The target is a transcriptional regulator from Bacillales, possibly just one domain of it, and the binder is a nanobody. None of these designs has been made or assayed, so all structures and binding effects are predictions.

Target: MKAQIQKAFSYQQLIDMMYIAKDGSISKRRVKILSMTGDSFQAYCFLRHKKRTFKMDNVLSVMPVIHRERQII

Starting nanobody: EVQLVESGGGLVQAGGSLGLSCSASGLISSLLVVGWYRQAPGKQREFVARIFRSGRLNYADTVKGRFTISRDNAKNTVYLQMNSLKPEDTAVYYCSSITSLVERYWGQGTLVTVSS

Backbone model:
């Protein structure tokens, strides 16, 4: 999981992640990672339109957001 | 599908201790998260503690310093040690897990009653 988050940060890749909150609720979050610090990362959360701090251990899954059906670099 | 079975619930005096256990039908080491939730009569279910596959722990503020979650992969069991129990800890305690497919499962619960 940490490796996928670090890769997304390095390539500035937009991701969808499943995230578990402190209360145990699970949500899908679309984020762009802004920084990584130890066991946490800061990301812009498109659901809330705010920068948020996330715990890496609370990330349950990560998928890259792929916008185009054709491969255009 | 994961089946979860809690045990160790019962009646205990305030200030006492009680240990809960949660076993799973599959390997507990394969679960992303295993945790404890509780529901008192007339209240919503609330988070108590969880352990992630990495070994990282989370606790609710109301139980920090009194409760300890742990995992024994060899015994395929997650434990909740509850110390310094208070009457407000009275609830049905549920084990819950999240699989690698991000699917949540619940046990049937075990009743903990703390009398003054």
């Amino acid at each position: 999981m940490k490796a996928q988050i670090q890769k997304a940060f390095s390539y500035q890749q937009l991701i969808d992640m499943m995230y578990i909150a402190k209360d145990g609720s699970i949500s899908k979050r679309r984020v762009k990672i802004l920084s990584m610090t130890g066991d946490s990362f800061q990301a812009y959360c498109f659901l809330r339109h705010k920068k948020r701090t996330f715990k890496m251990d609370n990330v349950l899954s990560v998928m890259p957001v792929i916008h185009r059906e054709r491969q255009i670099i | 599908e994961v089946q979860l079975v809690e045990s160790g619930g019962g009646l205990v005096q305030a200030g006492g201790s009680l240990g809960l256990s949660c076993s799973a039908s599959g390997l507990i080491s394969s679960l992303l998260v295993v945790g404890w939730y509780r529901q008192a009569p007339g209240k919503q279910r609330e988070f108590v503690a969880r352990i992630f596959r990495s070994g990282r722990l989370n606790y609710a503020d109301t139980v920090k310093g009194r409760f300890t979650i742990s995992r024994d992969n060899a015994k395929n069991t997650v434990y909740l040690q509850m110390n310094s129990l208070k009457p407000e800890d009275t609830a049905v305690y549920y084990c819950s897990s999240i699989t690698s497919l991000v699917e949540r499962y619940w046990g049937q619960g075990t009743l903990v009653t703390v009398s003054s």

The site on the target spans strand residues Met18, Ile20, Ala21, Gly24, Ser25, Ile26, Lys55, Leu60 and Ser61, loop residues Lys22 and Asp23, and helical Asp57 and Asn58. Numbering is sequential along each chain, with no antibody scheme. Every variant changes the template, meaning the best nanobody so far, and is compared with it.

What does S54D do in CDR2? It is predicted to be very damaging. The binder's Ser54 hydrogen-bonds to the target's Asp57, whereas the variant has no reliable placement on the target. Aspartate probably costs that bond and sets one negative charge against another. The template stays.

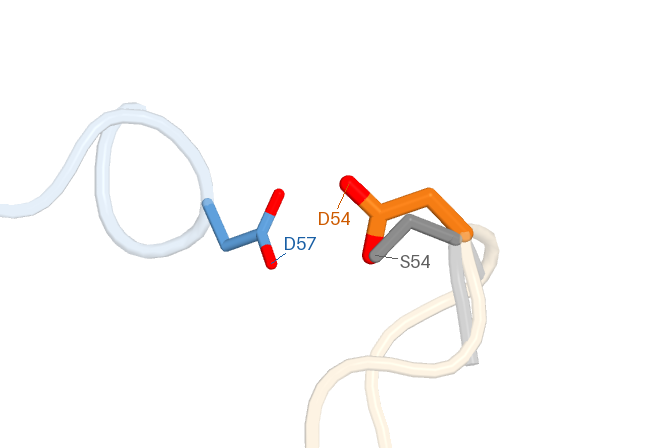
S54D is overlaid on the template's pose near the target's Asp57, with the old side chain gray, the new one orange and target residues blue. These views use one predicted model apiece and draw its polar contacts as dashes; a bond that most other predictions lack is treated as absent in the text.

How does R56T + Y59F fare in CDR2? It is predicted to improve binding and becomes the template. The binder's Arg56 forms salt bridges with the target's Asp39 and Asp57 but lies near the positive Lys55. Small, neutral Thr56 instead rests against Asp57 and hydrogen-bonds to it. The binder's Tyr59 only grazes the target's Lys22, and Phe59 makes no lasting contact. The binder's Arg50 also loses its bond to the Lys22 backbone. These exchanges do not clearly explain the gain.

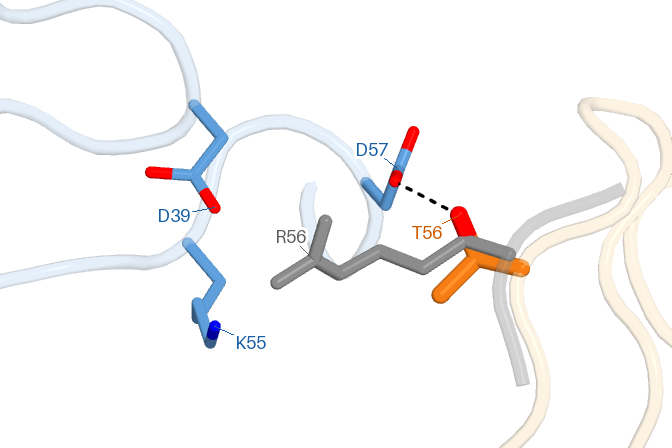
R56T is shown with the target's Asp39, Lys55 and Asp57.

What follows from L32F + V33T + T56I? Predicted binding is much weaker, and the variant cannot be placed with confidence. In the template's CDR1, Leu32 leans on the target's Leu60 and Val33 brushes it. Extra bulk or polarity may suit that hydrophobic spot poorly, while isoleucine at binder position 56 lacks the hydroxyl to bond with the target's Asp57.

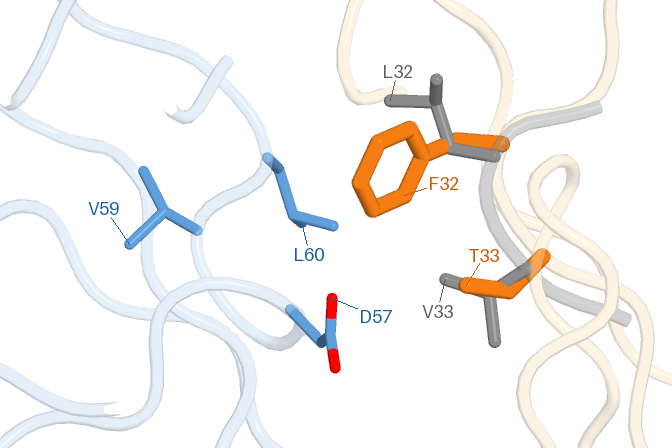
L32F + V33T is shown with the target's Asp57, Val59 and Leu60.

And L32I + R50P + T56S? The predicted effect is strongly negative, leaving the binding position uncertain. The changes at binder positions 32 and 56 are chemically mild. Proline, however, removes CDR2's Arg50, which lies against the target's Ile20 and hydrogen-bonds to the Ala21 backbone. That loss is a plausible cause, though it is not isolated.

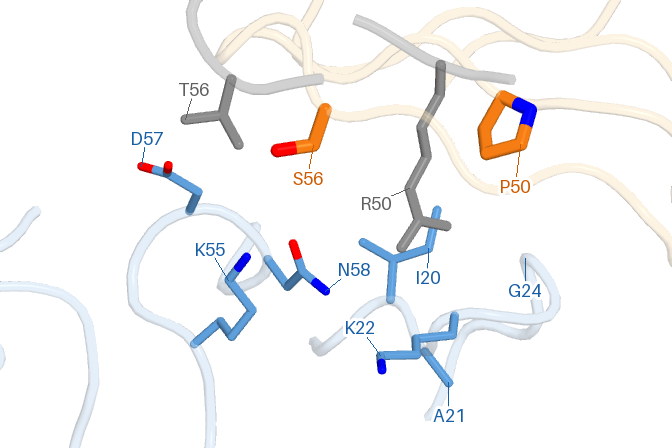
R50P + T56S is shown with target residues including Ile20, Ala21 and Asp57.

What about R50Y + T56I? The pair is predicted to impair binding severely, and no dependable complex emerges. At binder position 50, a rigid ring may not reach the target's Ala21 backbone as flexible arginine does. The binder also gives up the Thr56 hydroxyl beside the target's Asp57.

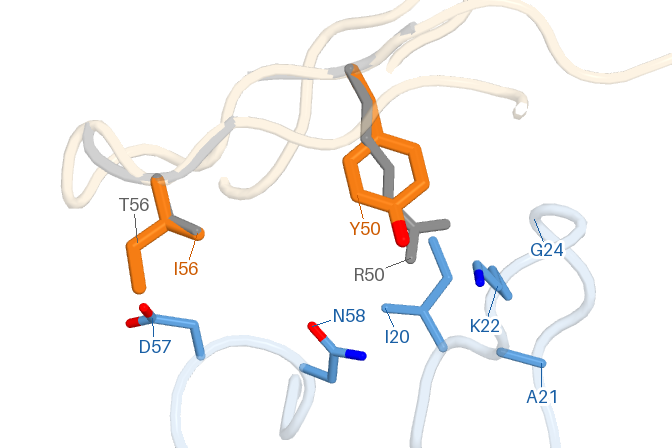
R50Y + T56I is overlaid on the template's pose near target residues including Ile20, Ala21 and Asp57.

How does R50S + F52Y + I98Y compare? It is predicted to be highly deleterious, with no clear docking position. On the binder, serine is much shorter than Arg50. Tyrosine adds a hydroxyl to CDR2's Phe52, which lies against the target's Ile20, Asp57 and Asn58. The other tyrosine may crowd the target's Ile26 and Leu60, where CDR3's Ile98 sits.

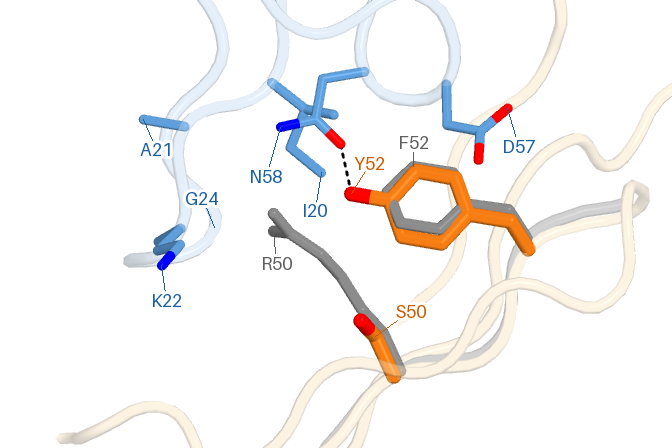
R50S + F52Y is shown with target residues including Ile20, Ala21, Asp57 and Asn58.

What comes of V33S + F52Y + V102P? Predicted binding is far weaker, and the placement is unresolved. The binder's Val102, in CDR3, covers the target's hydrophobic Met18, Ile26 and Leu60, and proline could bend the loop away from them. The added hydroxyls at binder positions 33 and 52 may share the blame.

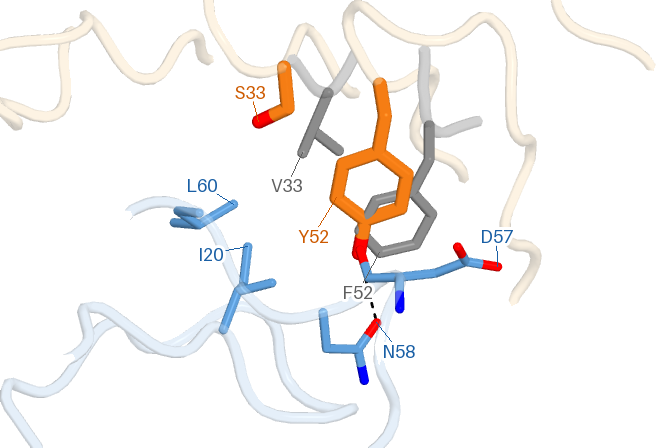
V33S + F52Y is shown with the target's Ile20, Asp57, Asn58 and Leu60.

Where does T56R + L101Y + E103T lead? It is predicted to be very damaging. The binder's Arg56 replaces threonine's hydrogen bond to the target's Asp57 with a salt bridge, and CDR3 positions 101 and 103 make no lasting contact before or after. Elsewhere, the binder's Arg50 trades the target's Ile20 and Ala21 for the Lys22 backbone, and framework Phe47 loses the target's Asp23. The harm may therefore be indirect.

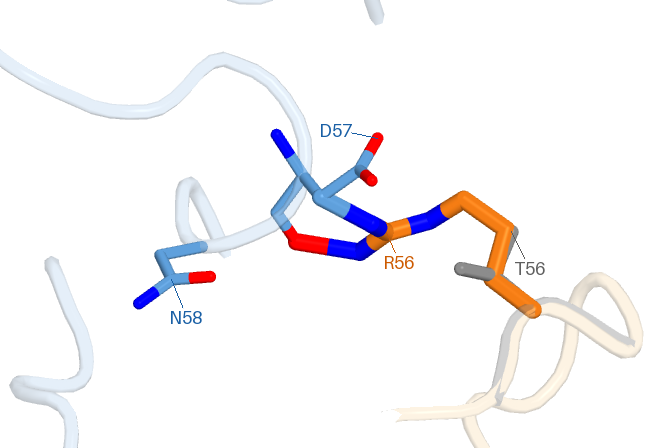
T56R is shown near the target's Asp57 and Asn58, with the template overlaid on the variant's pose.

What happens with L32D + F52Y + V102N? The predicted effect is strongly negative, and no trustworthy arrangement is found. The binder's Leu32 and Val102 both touch the target's Leu60, so charged and polar replacements probably match that surface badly. F52Y again comes in company, leaving its own effect unknown.

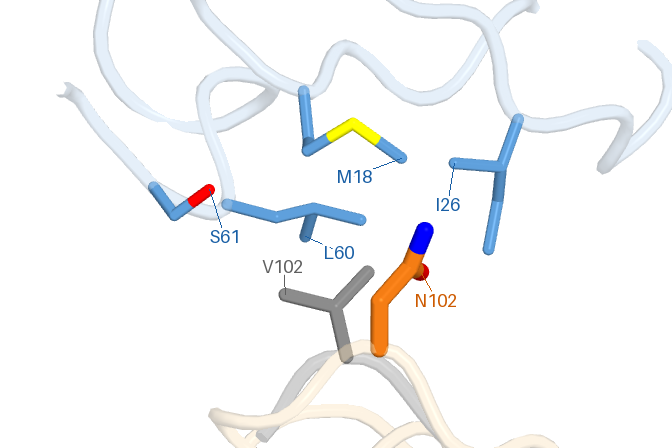
V102N is overlaid on the template's pose near the target's Met18, Ile26, Leu60 and Ser61.

How does F52L + I98F + R104D turn out? It is predicted to impair binding greatly, with the nanobody's position left in doubt. The binder loses its ring at 52 and gains one at 98, where the template meets the target's Ile26 and Leu60. Aspartate also cannot donate the hydrogen bond that CDR3's Arg104 gives the target's Gly24 backbone.

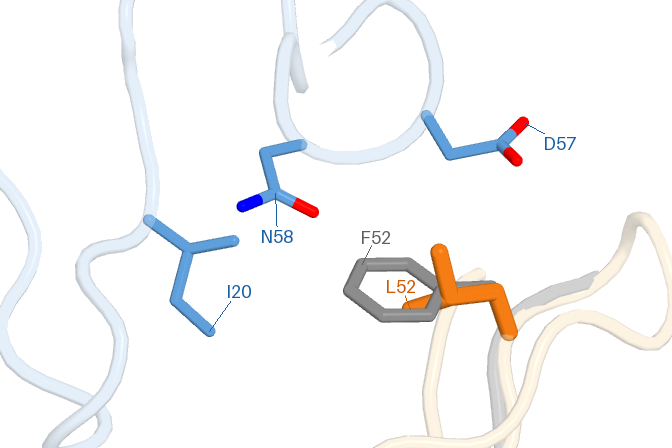
F52L is overlaid on the template's pose near the target's Ile20, Asp57 and Asn58.

What is the effect of R50S + I98T? Predicted binding is much weaker, again without a reliable placement. The binder's Arg50, with its bond to the target's Ala21, is gone once more. Threonine keeps a branched shape at binder position 98 but brings a hydroxyl toward the target's nonpolar Ile26 and Leu60. Either change could be responsible.

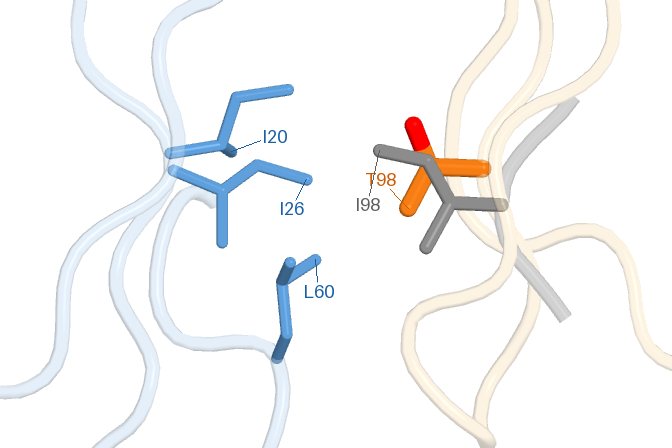
I98T is shown with the target's Ile20, Ile26 and Leu60.

And L31I + T56R + I98V? This variant is predicted to be advantageous and becomes the template. The binder's Val98 keeps isoleucine's contacts with the target's Ile26 and Leu60, while CDR1 position 31 has no lasting contact either way. Where the binder's Thr56 bonded to the target's Asp57, Arg56 lies along Lys55 and hydrogen-bonds to Asn58. The binder's Arg50 loses the target's Ile20 but keeps Ala21. Since T56R also appears in a much poorer variant, its value seems to depend on the accompanying changes.

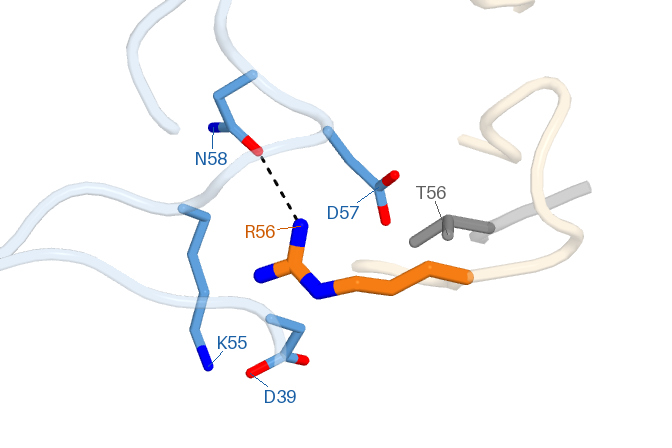
T56R is shown with the target's Asp39, Lys55, Asp57 and Asn58.

What does F52L + S54H + V102D bring? It is predicted to be highly deleterious. The binder's Leu52 gives up phenylalanine's contacts with the target's Asp57 and Asn58 and only skims Ile20 and Leu60. Its His54 loses the bond to Asp57. Its Asp102 keeps the target's Met18 but leaves Ile26 and Leu60 for Lys28, as might be expected of a charge on a hydrophobic patch. The nanobody settles differently, gaining CDR1 contacts while framework Tyr37 and Phe47 leave the target's Lys22 to Gly24 stretch.

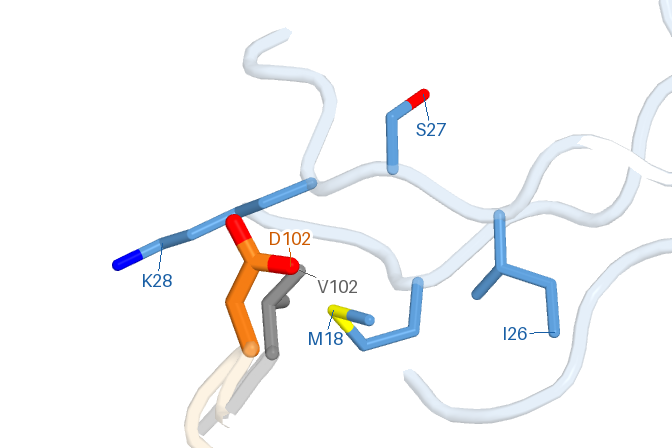
V102D is shown near the target's Met18, Ile26, Ser27 and Lys28, with the template overlaid on the variant's pose.

How about F59E + R104I? The predicted effect is strongly negative. In this template, the backbone of the binder's Phe59 hydrogen-bonds to the target's Lys22, a link Glu59 lacks. The binder's Ile104 swaps arginine's bond to the target's Gly24 for contact with Met18 and Ile26. The nanobody moves, and its Leu32, Tyr37 and Phe47 lose the target's Leu60, Gly24 and Lys22, respectively. The new contacts apparently do not compensate.

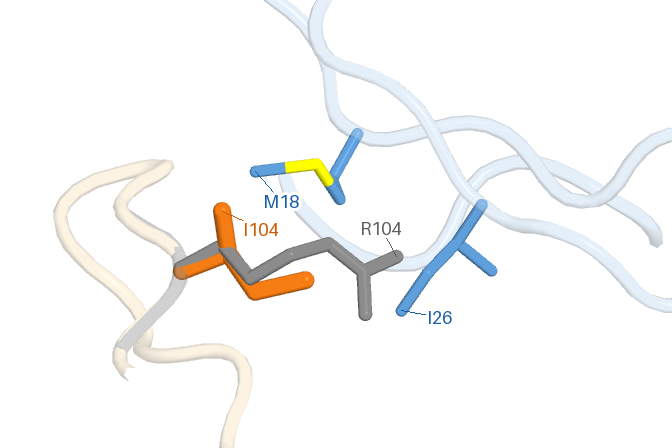
R104I is shown near the target's Met18 and Ile26, with the template overlaid on the variant's pose.

What results from R50K + S54D + R56D? It is predicted to be very damaging, and no credible complex forms. Lysine keeps the charge at binder position 50 but may not reproduce arginine's bond to the target's Ala21. Both new aspartates would lie near the target's acidic Asp57, and S54D alone is already strongly unfavorable.

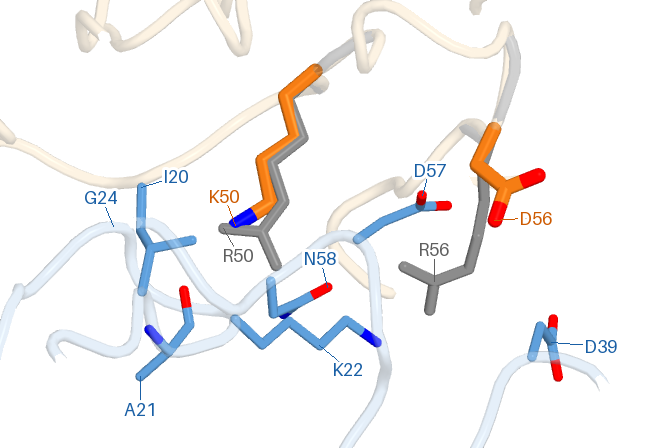
R50K + R56D is overlaid on the template's pose near target residues including Ala21, Lys22, Asp57 and Asn58.

What does N58D do in the binder's CDR2? It is predicted to be beneficial and becomes the template. Neither side chain makes lasting contact with the target, so direct contacts do not explain the gain. The charge might help position the binder's nearby arginines, but that is conjecture.

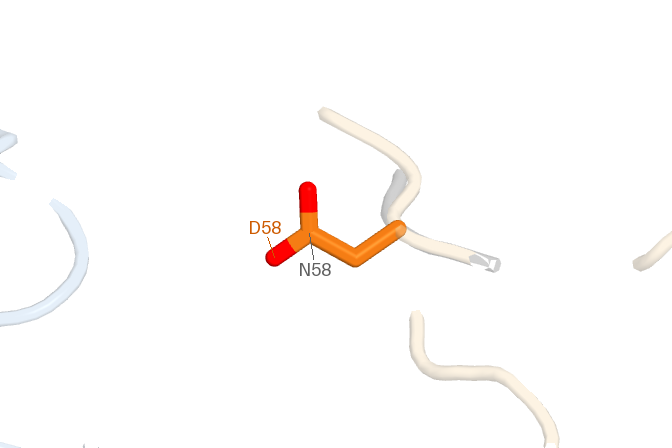
N58D is shown with no target residue close enough to be drawn.

The best design carries L31I + N58D + Y59F + I98V, with position 56 back to arginine. Its predicted binding is much stronger than the starting nanobody's, and its interface is modelled with confidence.

Final nanobody: EVQLVESGGGLVQAGGSLGLSCSASGLISSILVVGWYRQAPGKQREFVARIFRSGRLDFADTVKGRFTISRDNAKNTVYLQMNSLKPEDTAVYYCSSVTSLVERYWGQGTLVTVSS

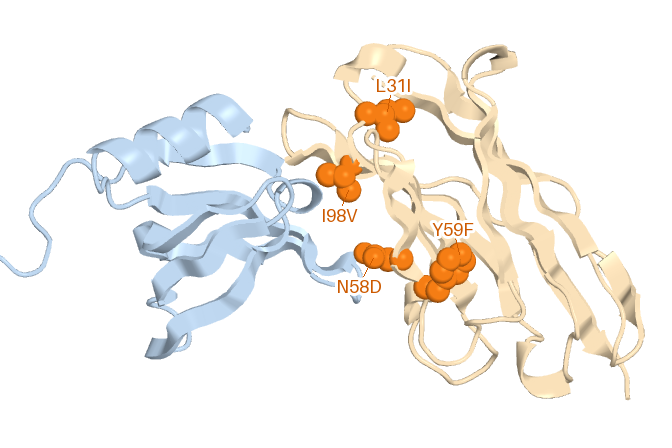
The final complex shows the target in pale blue and the binder in pale orange, with side chains that differ from the start as orange spheres.

On the target's Met18, Ile26 and Leu60 patch, the predictions favor modest aliphatic side chains: the binder's Leu32, Val98 and Val102. Along the target's Ala21 to Gly24 stretch, they favor the binder's Arg50 and Arg104 as donors to the backbone, aromatic Tyr37 and Phe47 for packing, and Phe59 and Asp61 for a backbone bond and a salt bridge to Lys22. Around the target's Asp57 and Asn58, they favor the binder's Phe52, a small hydrogen-bonding Ser54, and arginine or threonine at 56, with aspartate at 58 helping indirectly. They argue most directly against aspartate at binder position 54. On evidence from combined changes only, they also disfavor replacing the binder's Arg50, Phe52 or Arg104, and putting polar or bulky residues on the hydrophobic patch.